# Redesigning a three-helix minibinder against an Ltp family lipoprotein

The target is an Ltp family lipoprotein from Lysinibacillus; the sequence used may be one domain of it.

Target sequence: MENAPREHKLALQKAEQYAEMMSMSKAGIYDQLISEHGEKFPTDAAQFAIDNIVFDWKANALAKAEQYAEMMSMSNQAIYEQLISQHGEKFTAEEAQYAIDNLK

Starting binder sequence: MRIKVKMLLARIVVVMDKIAEKDPSFKELFEKIKEKLEEVVEKNPSEEVFKEFMEMYEILNDLFDAVDKGDEEKIEKLKKELEDVLEVLEKFL

Every structure and every outcome below is computed, not measured: the effect of each sequence change is read from how a structure prediction model scores the interface.

## Lys51Leu

Lys51Leu, on binder helix 3, is expected to make almost no difference, and the starting design stays as the template. In the template, Lys51 lies against target Met71. Leu51 keeps no steady contact with the target, while nearby binder Asp68 gains a hydrogen bond to target His87 and binder Asn61 stops packing on that histidine. The likely reason for the flat result is that Lys51 contributes little: its only contact can vanish without a visible cost.

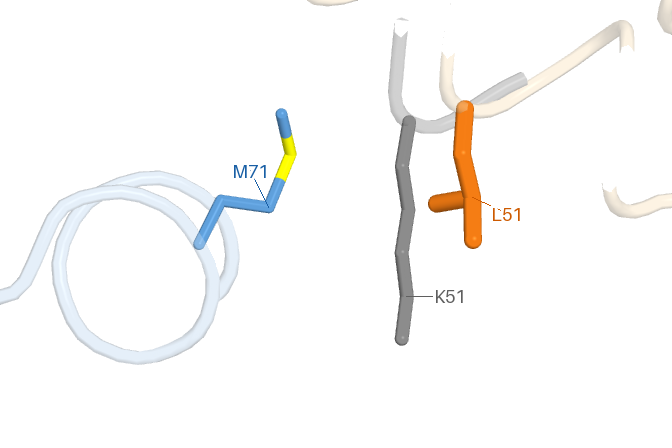
Close-up of Lys51Leu, with the old side chain in gray, the new one in orange and target residue Met71 in blue. Dashes in these pictures mark polar contacts in a single prediction; some don't hold up in repeat predictions, and the text doesn't count them.

## Tyr57Phe

Tyr57Phe, also on helix 3, is superior to the template by the score and becomes the new template. Tyr57 makes only marginal contact with target Tyr68, Gly88 and Glu89. Phe57 still grazes Tyr68 and Glu89 but no longer reaches Gly88, and binder Asp68 now hydrogen-bonds to target His87. The mutation removes a single hydroxyl. Since Tyr57 makes no hydrogen bond to the target, a plausible reading is that this polar group costs more than it returns at the edge of the contact.

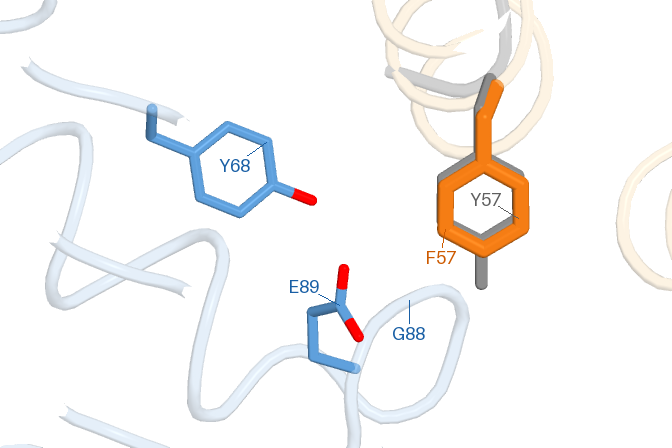
Close-up of Tyr57Phe with target residues Tyr68, Gly88 and Glu89.

## Asp17Asn/Glu55Leu

Asp17Asn/Glu55Leu is expected to hurt binding badly, so the Phe57 design remains the template. Asp17, on helix 1, packs on target His37 and hydrogen-bonds to it; Glu55, on helix 3, packs on target Met72. The model settles on no reliable placement for either replacement, so there are no new contacts to compare. Asn17 lacks the negative charge of Asp17, which may weaken the pairing with His37, while Leu55 would seem compatible with a methionine. The two mutations come together, and the loss cannot be assigned to either one.

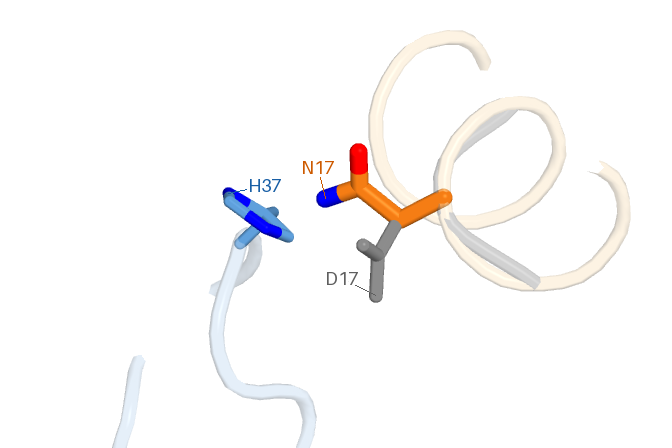
Close-up of Asp17Asn, laid onto the earlier design's pose, with target residue His37.

## Leu8Phe/Arg11Gln

Leu8Phe/Arg11Gln, a pair on helix 1, is inferior to the template by the score and is not carried forward. Leu8 packs on target Met22. Arg11 packs on target Met24 and forms a salt bridge with target Glu89, although it also sits near the like-charged Lys64. Neither new side chain is placed with confidence. Gln11 is neutral and cannot replace the salt bridge, which probably accounts for part of the loss. Whether the bulkier Phe8 adds to it is left open by this design.

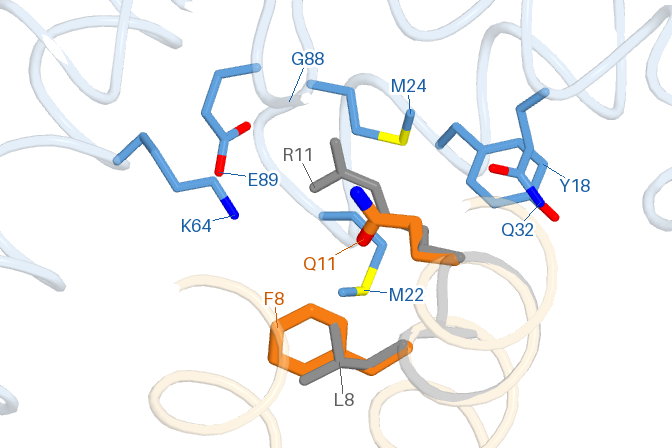
Close-up of Leu8Phe and Arg11Gln with target residues Tyr18, Met22, Met24, Gln32, Lys64, Gly88 and Glu89.

## Phe57Tyr/Phe64Ala

Phe57Tyr/Phe64Ala scores level with the template, which is kept. The first mutation restores the tyrosine of the starting design, and Tyr57 lightly touches target Tyr68, Gln82, Gly88 and Glu89. The second shrinks a large aromatic side chain on helix 3, yet Ala64 still packs on target His87, as Phe64 does. Restoring Tyr57 might be expected to cost something, given the earlier gain from Phe57. The contacts do not show whether Ala64 offsets that cost or whether both effects are simply small in this pairing.

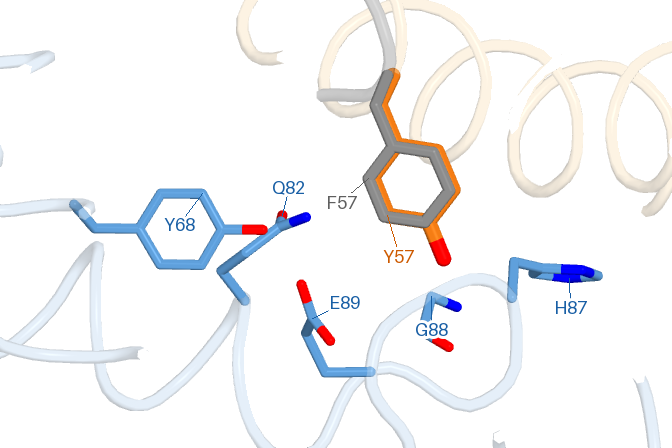
Close-up of Phe57Tyr with target residues Tyr68, Gln82, His87, Gly88 and Glu89.

## Phe50Met

Phe50Met, on helix 3, is predicted to be neutral, and the template does not change. Phe50 packs on target Met22 and Met71. Met50 reaches the same two residues but only brushes against them. The looser contact carries no visible penalty, perhaps because one nonpolar side chain has replaced another and the surroundings stay greasy.

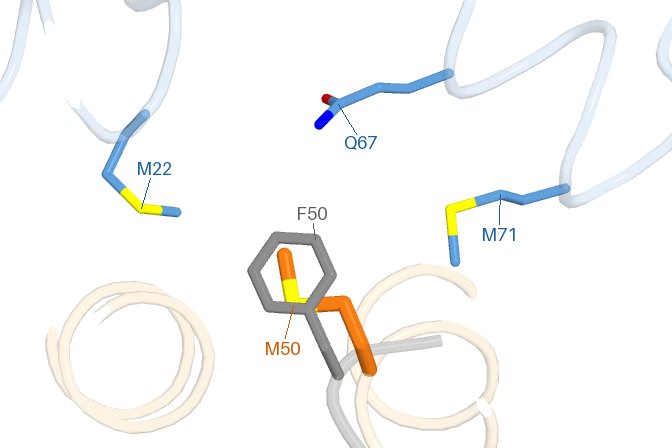
Close-up of Phe50Met with target residues Met22, Gln67 and Met71.

## Arg11His

With Arg11His, on helix 1, predicted binding drops sharply, and the template stands. Arg11 brings two things to the target: packing on Met24 and a salt bridge with Glu89. No trustworthy position emerges for His11. Histidine is shorter than arginine and mostly uncharged at neutral pH, so it is a poor substitute for a permanently positive side chain facing a glutamate. That is the likeliest source of the loss.

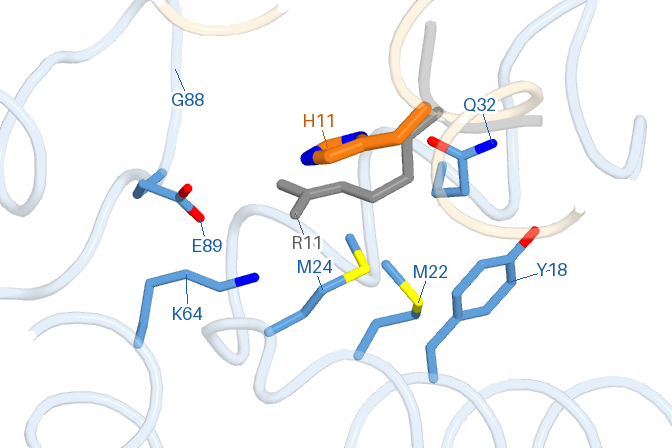
Close-up of Arg11His with target residues Tyr18, Met22, Met24, Gln32, Lys64, Gly88 and Glu89.

## Phe50Trp

Phe50Trp is expected to hurt, and the template keeps Phe50. The phenylalanine packs on target Met22 and Met71; the model gives no dependable placement for Trp50. Both side chains are aromatic and largely nonpolar, so the difference that stands out is size. Taken with the neutral result for Met50, this suggests that the position accepts a nonpolar side chain up to about the size of phenylalanine, and that tryptophan is too large.

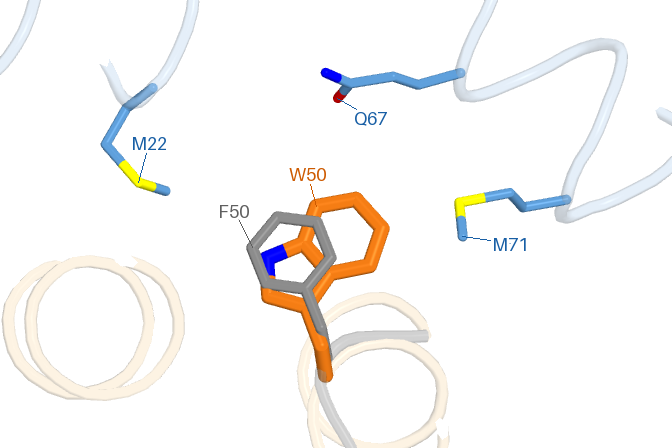
Close-up of Phe50Trp with target residues Met22, Gln67 and Met71.

## Arg11Ser

Arg11Ser is far inferior to the template by the score and is dropped. Serine is small and neutral. It can offer neither the charge that pairs with target Glu89 nor the length that lets Arg11 cover target Met24, and its own placement is uncertain. Serine would also remove the like-charge proximity to target Lys64, yet that relief evidently does not compensate. The salt bridge again looks like the feature that matters.

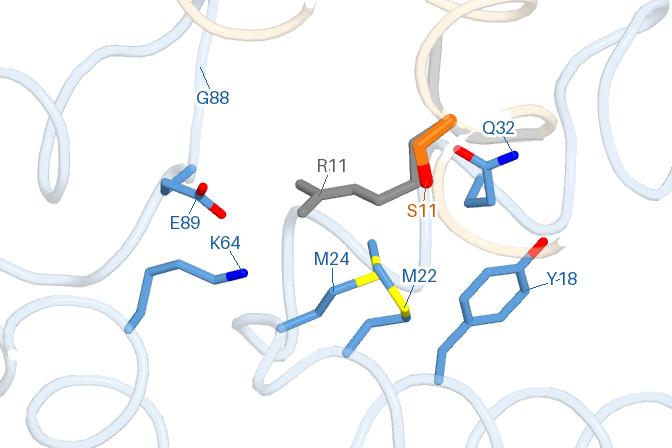
Close-up of Arg11Ser, laid onto the earlier design's pose, with target residues Tyr18, Met22, Met24, Gln32, Lys64, Gly88 and Glu89.

## Ile3Ser/Asp68Leu

Ile3Ser/Asp68Leu is predicted to bind less well than the template, which remains in place. The two positions lie on different helices. Ile3, near the start of helix 1, packs on target Met21, and Asp68, on helix 3, hydrogen-bonds to target His87. The mutations swap the chemistry at both: a small polar group now faces a methionine, and a nonpolar one faces a histidine. Either mismatch could explain the loss, but neither new residue is confidently positioned and the design does not separate them.

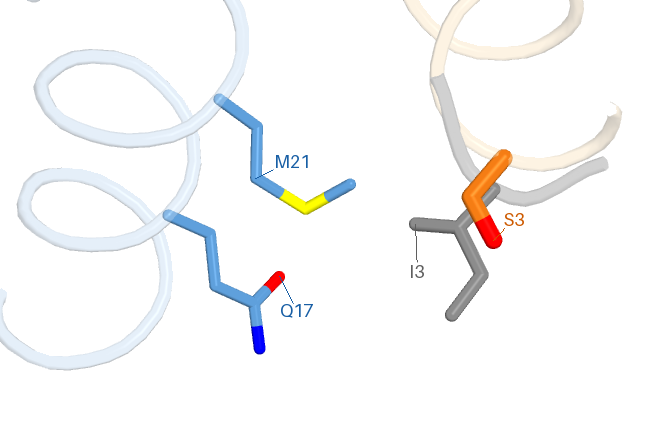
Close-up of Ile3Ser with target residues Gln17 and Met21.

## Met7Gln

Met7Gln, on helix 1, is inferior by the score, and the template retains its methionine. Met7 is among the best-connected residues of the binder, packing on target Gln17, Tyr18, Met21 and Met22. Gln7 is similar in length but polar, and the model does not place it with confidence. A plausible reason for the loss is that an amide is a poor match for the two target methionines and gives up some of the nonpolar contact that Met7 supplies.

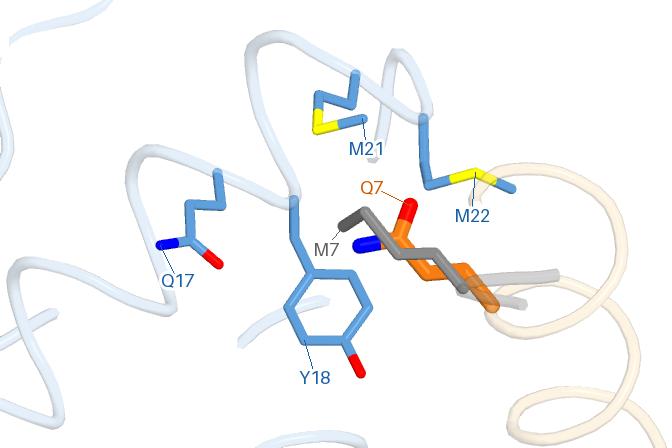
Close-up of Met7Gln with target residues Gln17, Tyr18, Met21 and Met22.

## Met54Tyr

Met54Tyr, on helix 3, is expected to weaken binding, and the template is unchanged. Met54 packs on target Gln67, Tyr68, Met71 and Met72. Tyr54 gains hydrogen bonds to target Lys64 and Glu89 and packs on Lys64, Tyr68 and Met71, but it leaves Gln67 and Met72. Around it, binder Glu58 gains a hydrogen bond and packing with target Tyr68 while losing Met74, and binder Phe50 loses Met71. The new polar contacts apparently do not repay the lost nonpolar ones.

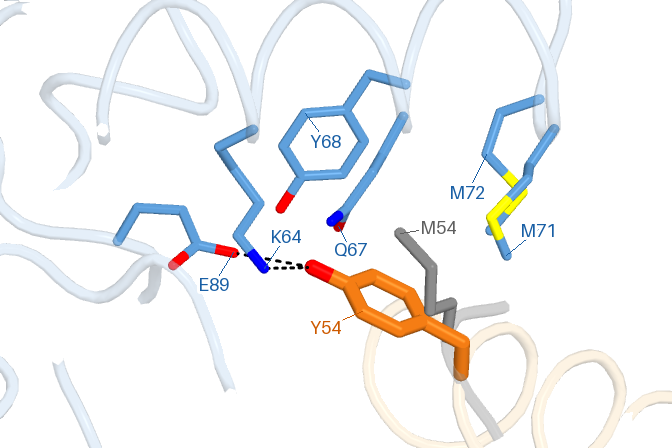
Close-up of Met54Tyr with target residues Lys64, Gln67, Tyr68, Met71, Met72 and Glu89.

## Arg11Tyr

Arg11Tyr is predicted to be far worse than the template, so Arg11 stays. Tyrosine is large enough to cover a methionine such as target Met24, but it carries no positive charge for target Glu89. Its placement is not reliable either. Glutamine, histidine, serine and tyrosine differ widely in size and shape, yet every design carrying one of them here loses ground. What they share is the absence of arginine's full positive charge, the simplest explanation for the pattern.

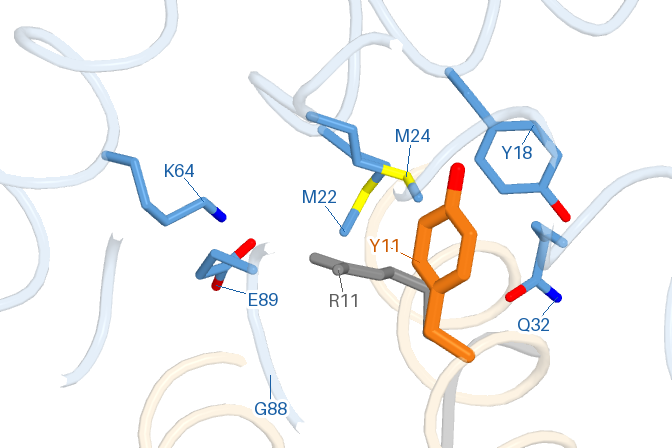
Close-up of Arg11Tyr, laid onto the earlier design's pose, with target residues Tyr18, Met22, Met24, Gln32, Lys64, Gly88 and Glu89.

## Ile3Asn/Met54Tyr

Ile3Asn/Met54Tyr is expected to hurt a great deal, and the template holds. Met54Tyr alone, tried on this same template, gives a smaller loss, so adding Asn3 appears to deepen the damage. Ile3 packs on target Met21, where a polar asparagine is a poor replacement for a branched nonpolar side chain. Neither Asn3 nor Tyr54 has a dependable position in this design, so the contacts themselves cannot confirm that reading.

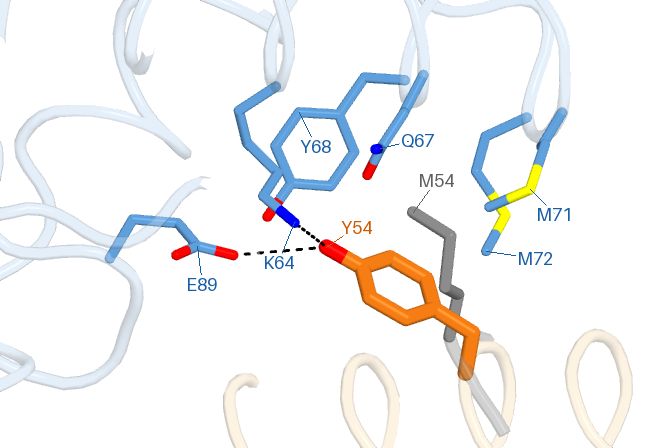
Close-up of Met54Tyr, from the design that also carries Ile3Asn, with target residues Lys64, Gln67, Tyr68, Met71, Met72 and Glu89.

## Met54Gln

Met54Gln falls far short of the template by the score, and Met54 is retained. The methionine's partners are target Gln67, Tyr68, Met71 and Met72; Gln54 finds no confident arrangement among them. Glutamine is close to methionine in length, so polarity is the more likely problem. The same idea fits Tyr54, which also brings a polar group to this methionine-rich patch and is also predicted to lose.

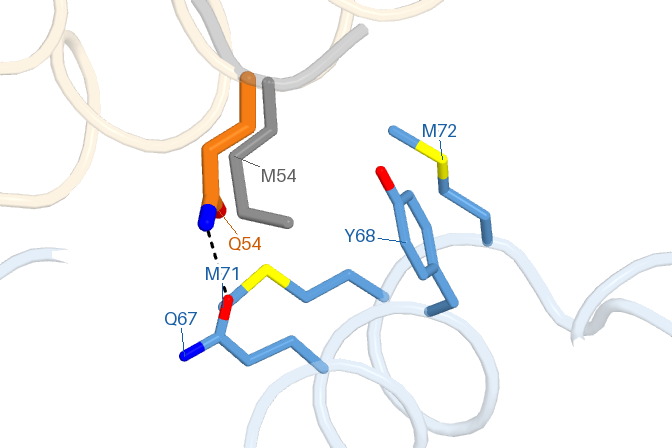
Close-up of Met54Gln with target residues Gln67, Tyr68, Met71 and Met72.

## Asp17Gly/Asp65Glu

Asp17Gly/Asp65Glu is far superior to the template by the score and becomes the new template. On helix 1, Asp17 gives up its hydrogen bond and packing with target His37, and Gly17 barely meets that residue. Two binder neighbors take over: Val14 now packs on His37 and Glu21 hydrogen-bonds to it. On helix 3, Glu65 packs on target His87 just as Asp65 does. Glycine's lack of a side chain may make room for the neighbors, but the mutations are never separated, so the gain belongs to the pair.

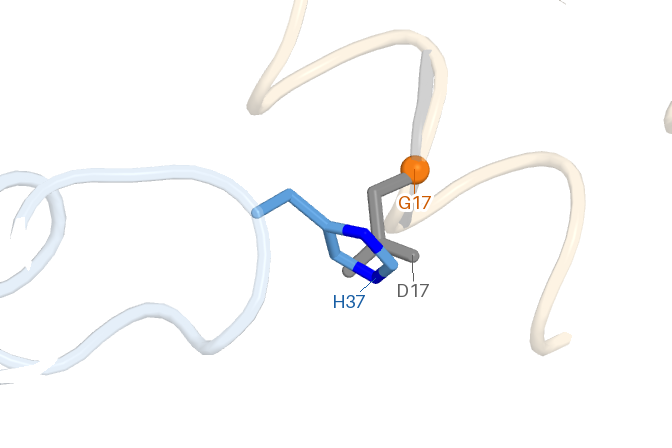
Close-up of Asp17Gly with target residue His37.

## Glu21Thr/Phe57Val

Glu21Thr/Phe57Val is predicted to be much worse than the new template, which is kept. Glu21, on helix 1, hydrogen-bonds to target His37 despite lying near the like-charged target Glu36. Phe57, on helix 3, lightly touches target Tyr68, Gln82 and Glu89. Thr21 is shorter and uncharged, and Val57 is smaller and not aromatic, so each could give up something useful. With both residues unreliably placed, the share of each in the loss remains unknown.

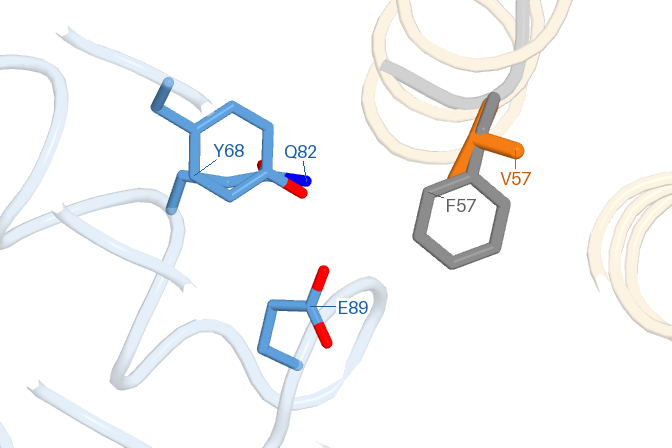
Close-up of Phe57Val, laid onto the earlier design's pose, with target residues Tyr68, Gln82 and Glu89.

## Phe64Gln

Phe64Gln is expected to hurt, and the template keeps Phe64. The contacts alone would not suggest this. Gln64 still packs on target His87 and adds a hydrogen bond to it. Elsewhere in the binder, Glu21 packs on target His37, Phe50 packs on target Met22, and the Asn61 side chain hydrogen-bonds to the backbone of His87 while leaving Gly88. One possible reason is that polar glutamine is less suited to this spot than a nonpolar side chain, but the contacts leave the loss largely unexplained.

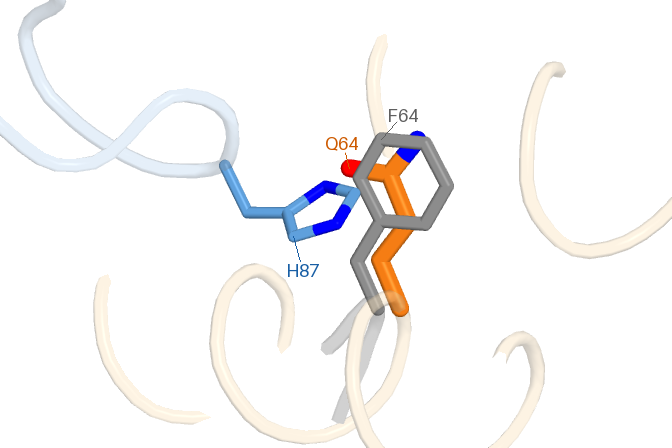
Close-up of Phe64Gln with target residue His87.

## Glu58Leu

Glu58Leu, on helix 3, is superior to the template by the score and is carried forward. Glu58 packs on target Met72 alone. Leu58 keeps that contact and adds target Tyr68 and Gln82, while binder Phe50 gains packing on target Gln67 and binder Met54 on target Met71. A nonpolar side chain probably suits this neighborhood of methionine and tyrosine better than a charged one, which gives up contact with water without finding a charged partner here.

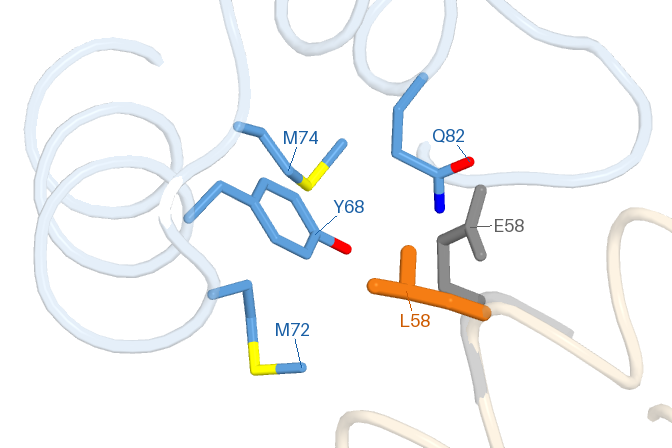
Close-up of Glu58Leu with target residues Tyr68, Met72, Met74 and Gln82.

## The best design

The Glu58Leu design is the best overall. It differs from the starting binder by Asp17Gly, Tyr57Phe, Glu58Leu and Asp65Glu, and is predicted to be far better than that start, with a confidently modelled interface.

Final binder sequence: MRIKVKMLLARIVVVMGKIAEKDPSFKELFEKIKEKLEEVVEKNPSEEVFKEFMEMFLILNDLFEAVDKGDEEKIEKLKKELEDVLEVLEKFL

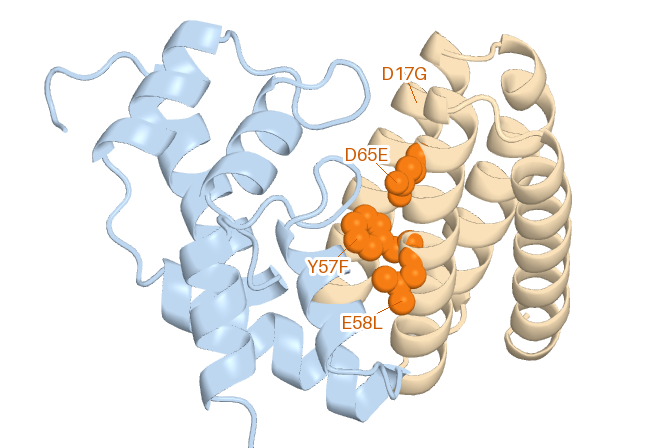
The whole final complex, with the target in pale blue, the binder in pale orange and the side chains that differ from the start as orange spheres.

## What this target wants from a binder

The predictions favor a binder that lays two helices over the target's methionine-rich surface and keeps its nonpolar side chains there. On helix 1, Met7 covers target Met21 and Met22, and its replacement by glutamine is expected to hurt. Ile3 covers Met21; both designs with a polar residue at position 3 lose, though each carries a second mutation. On helix 3, Met54 sits among target Gln67, Tyr68, Met71 and Met72, and neither tyrosine nor glutamine is predicted to replace it well. Position 58 favors leucine over glutamate. Position 50 accepts phenylalanine or methionine, but tryptophan appears too big.

Charge matters most clearly at position 11. Arginine there pairs with target Glu89 and covers Met24, and every substitute tried is predicted to lose, with the caveat that glutamine is tested only alongside Leu8Phe. Lys18 forms a similar salt bridge with target Asp31, but no mutation tests it.

The two target histidines call for more caution. Near His37, the final design pairs Gly17 with a hydrogen bond from Glu21. The benefit of Gly17 is not separated from that of Glu65, nor the cost of losing Glu21 from that of losing Phe57. Near His87, Phe64 is favored over glutamine, while alanine appears tolerable in the one pairing that includes it. Asp68 hydrogen-bonds to the same histidine, but its only replacement comes together with a change at Ile3.

At the margins, Phe57 is favored over tyrosine when tested alone, and Lys51 can become leucine at little predicted cost. In short, the predictions advise against placing polar groups opposite the target's methionines, removing the positive charge that faces Glu89, or trusting a new hydrogen bond to make up for lost nonpolar packing.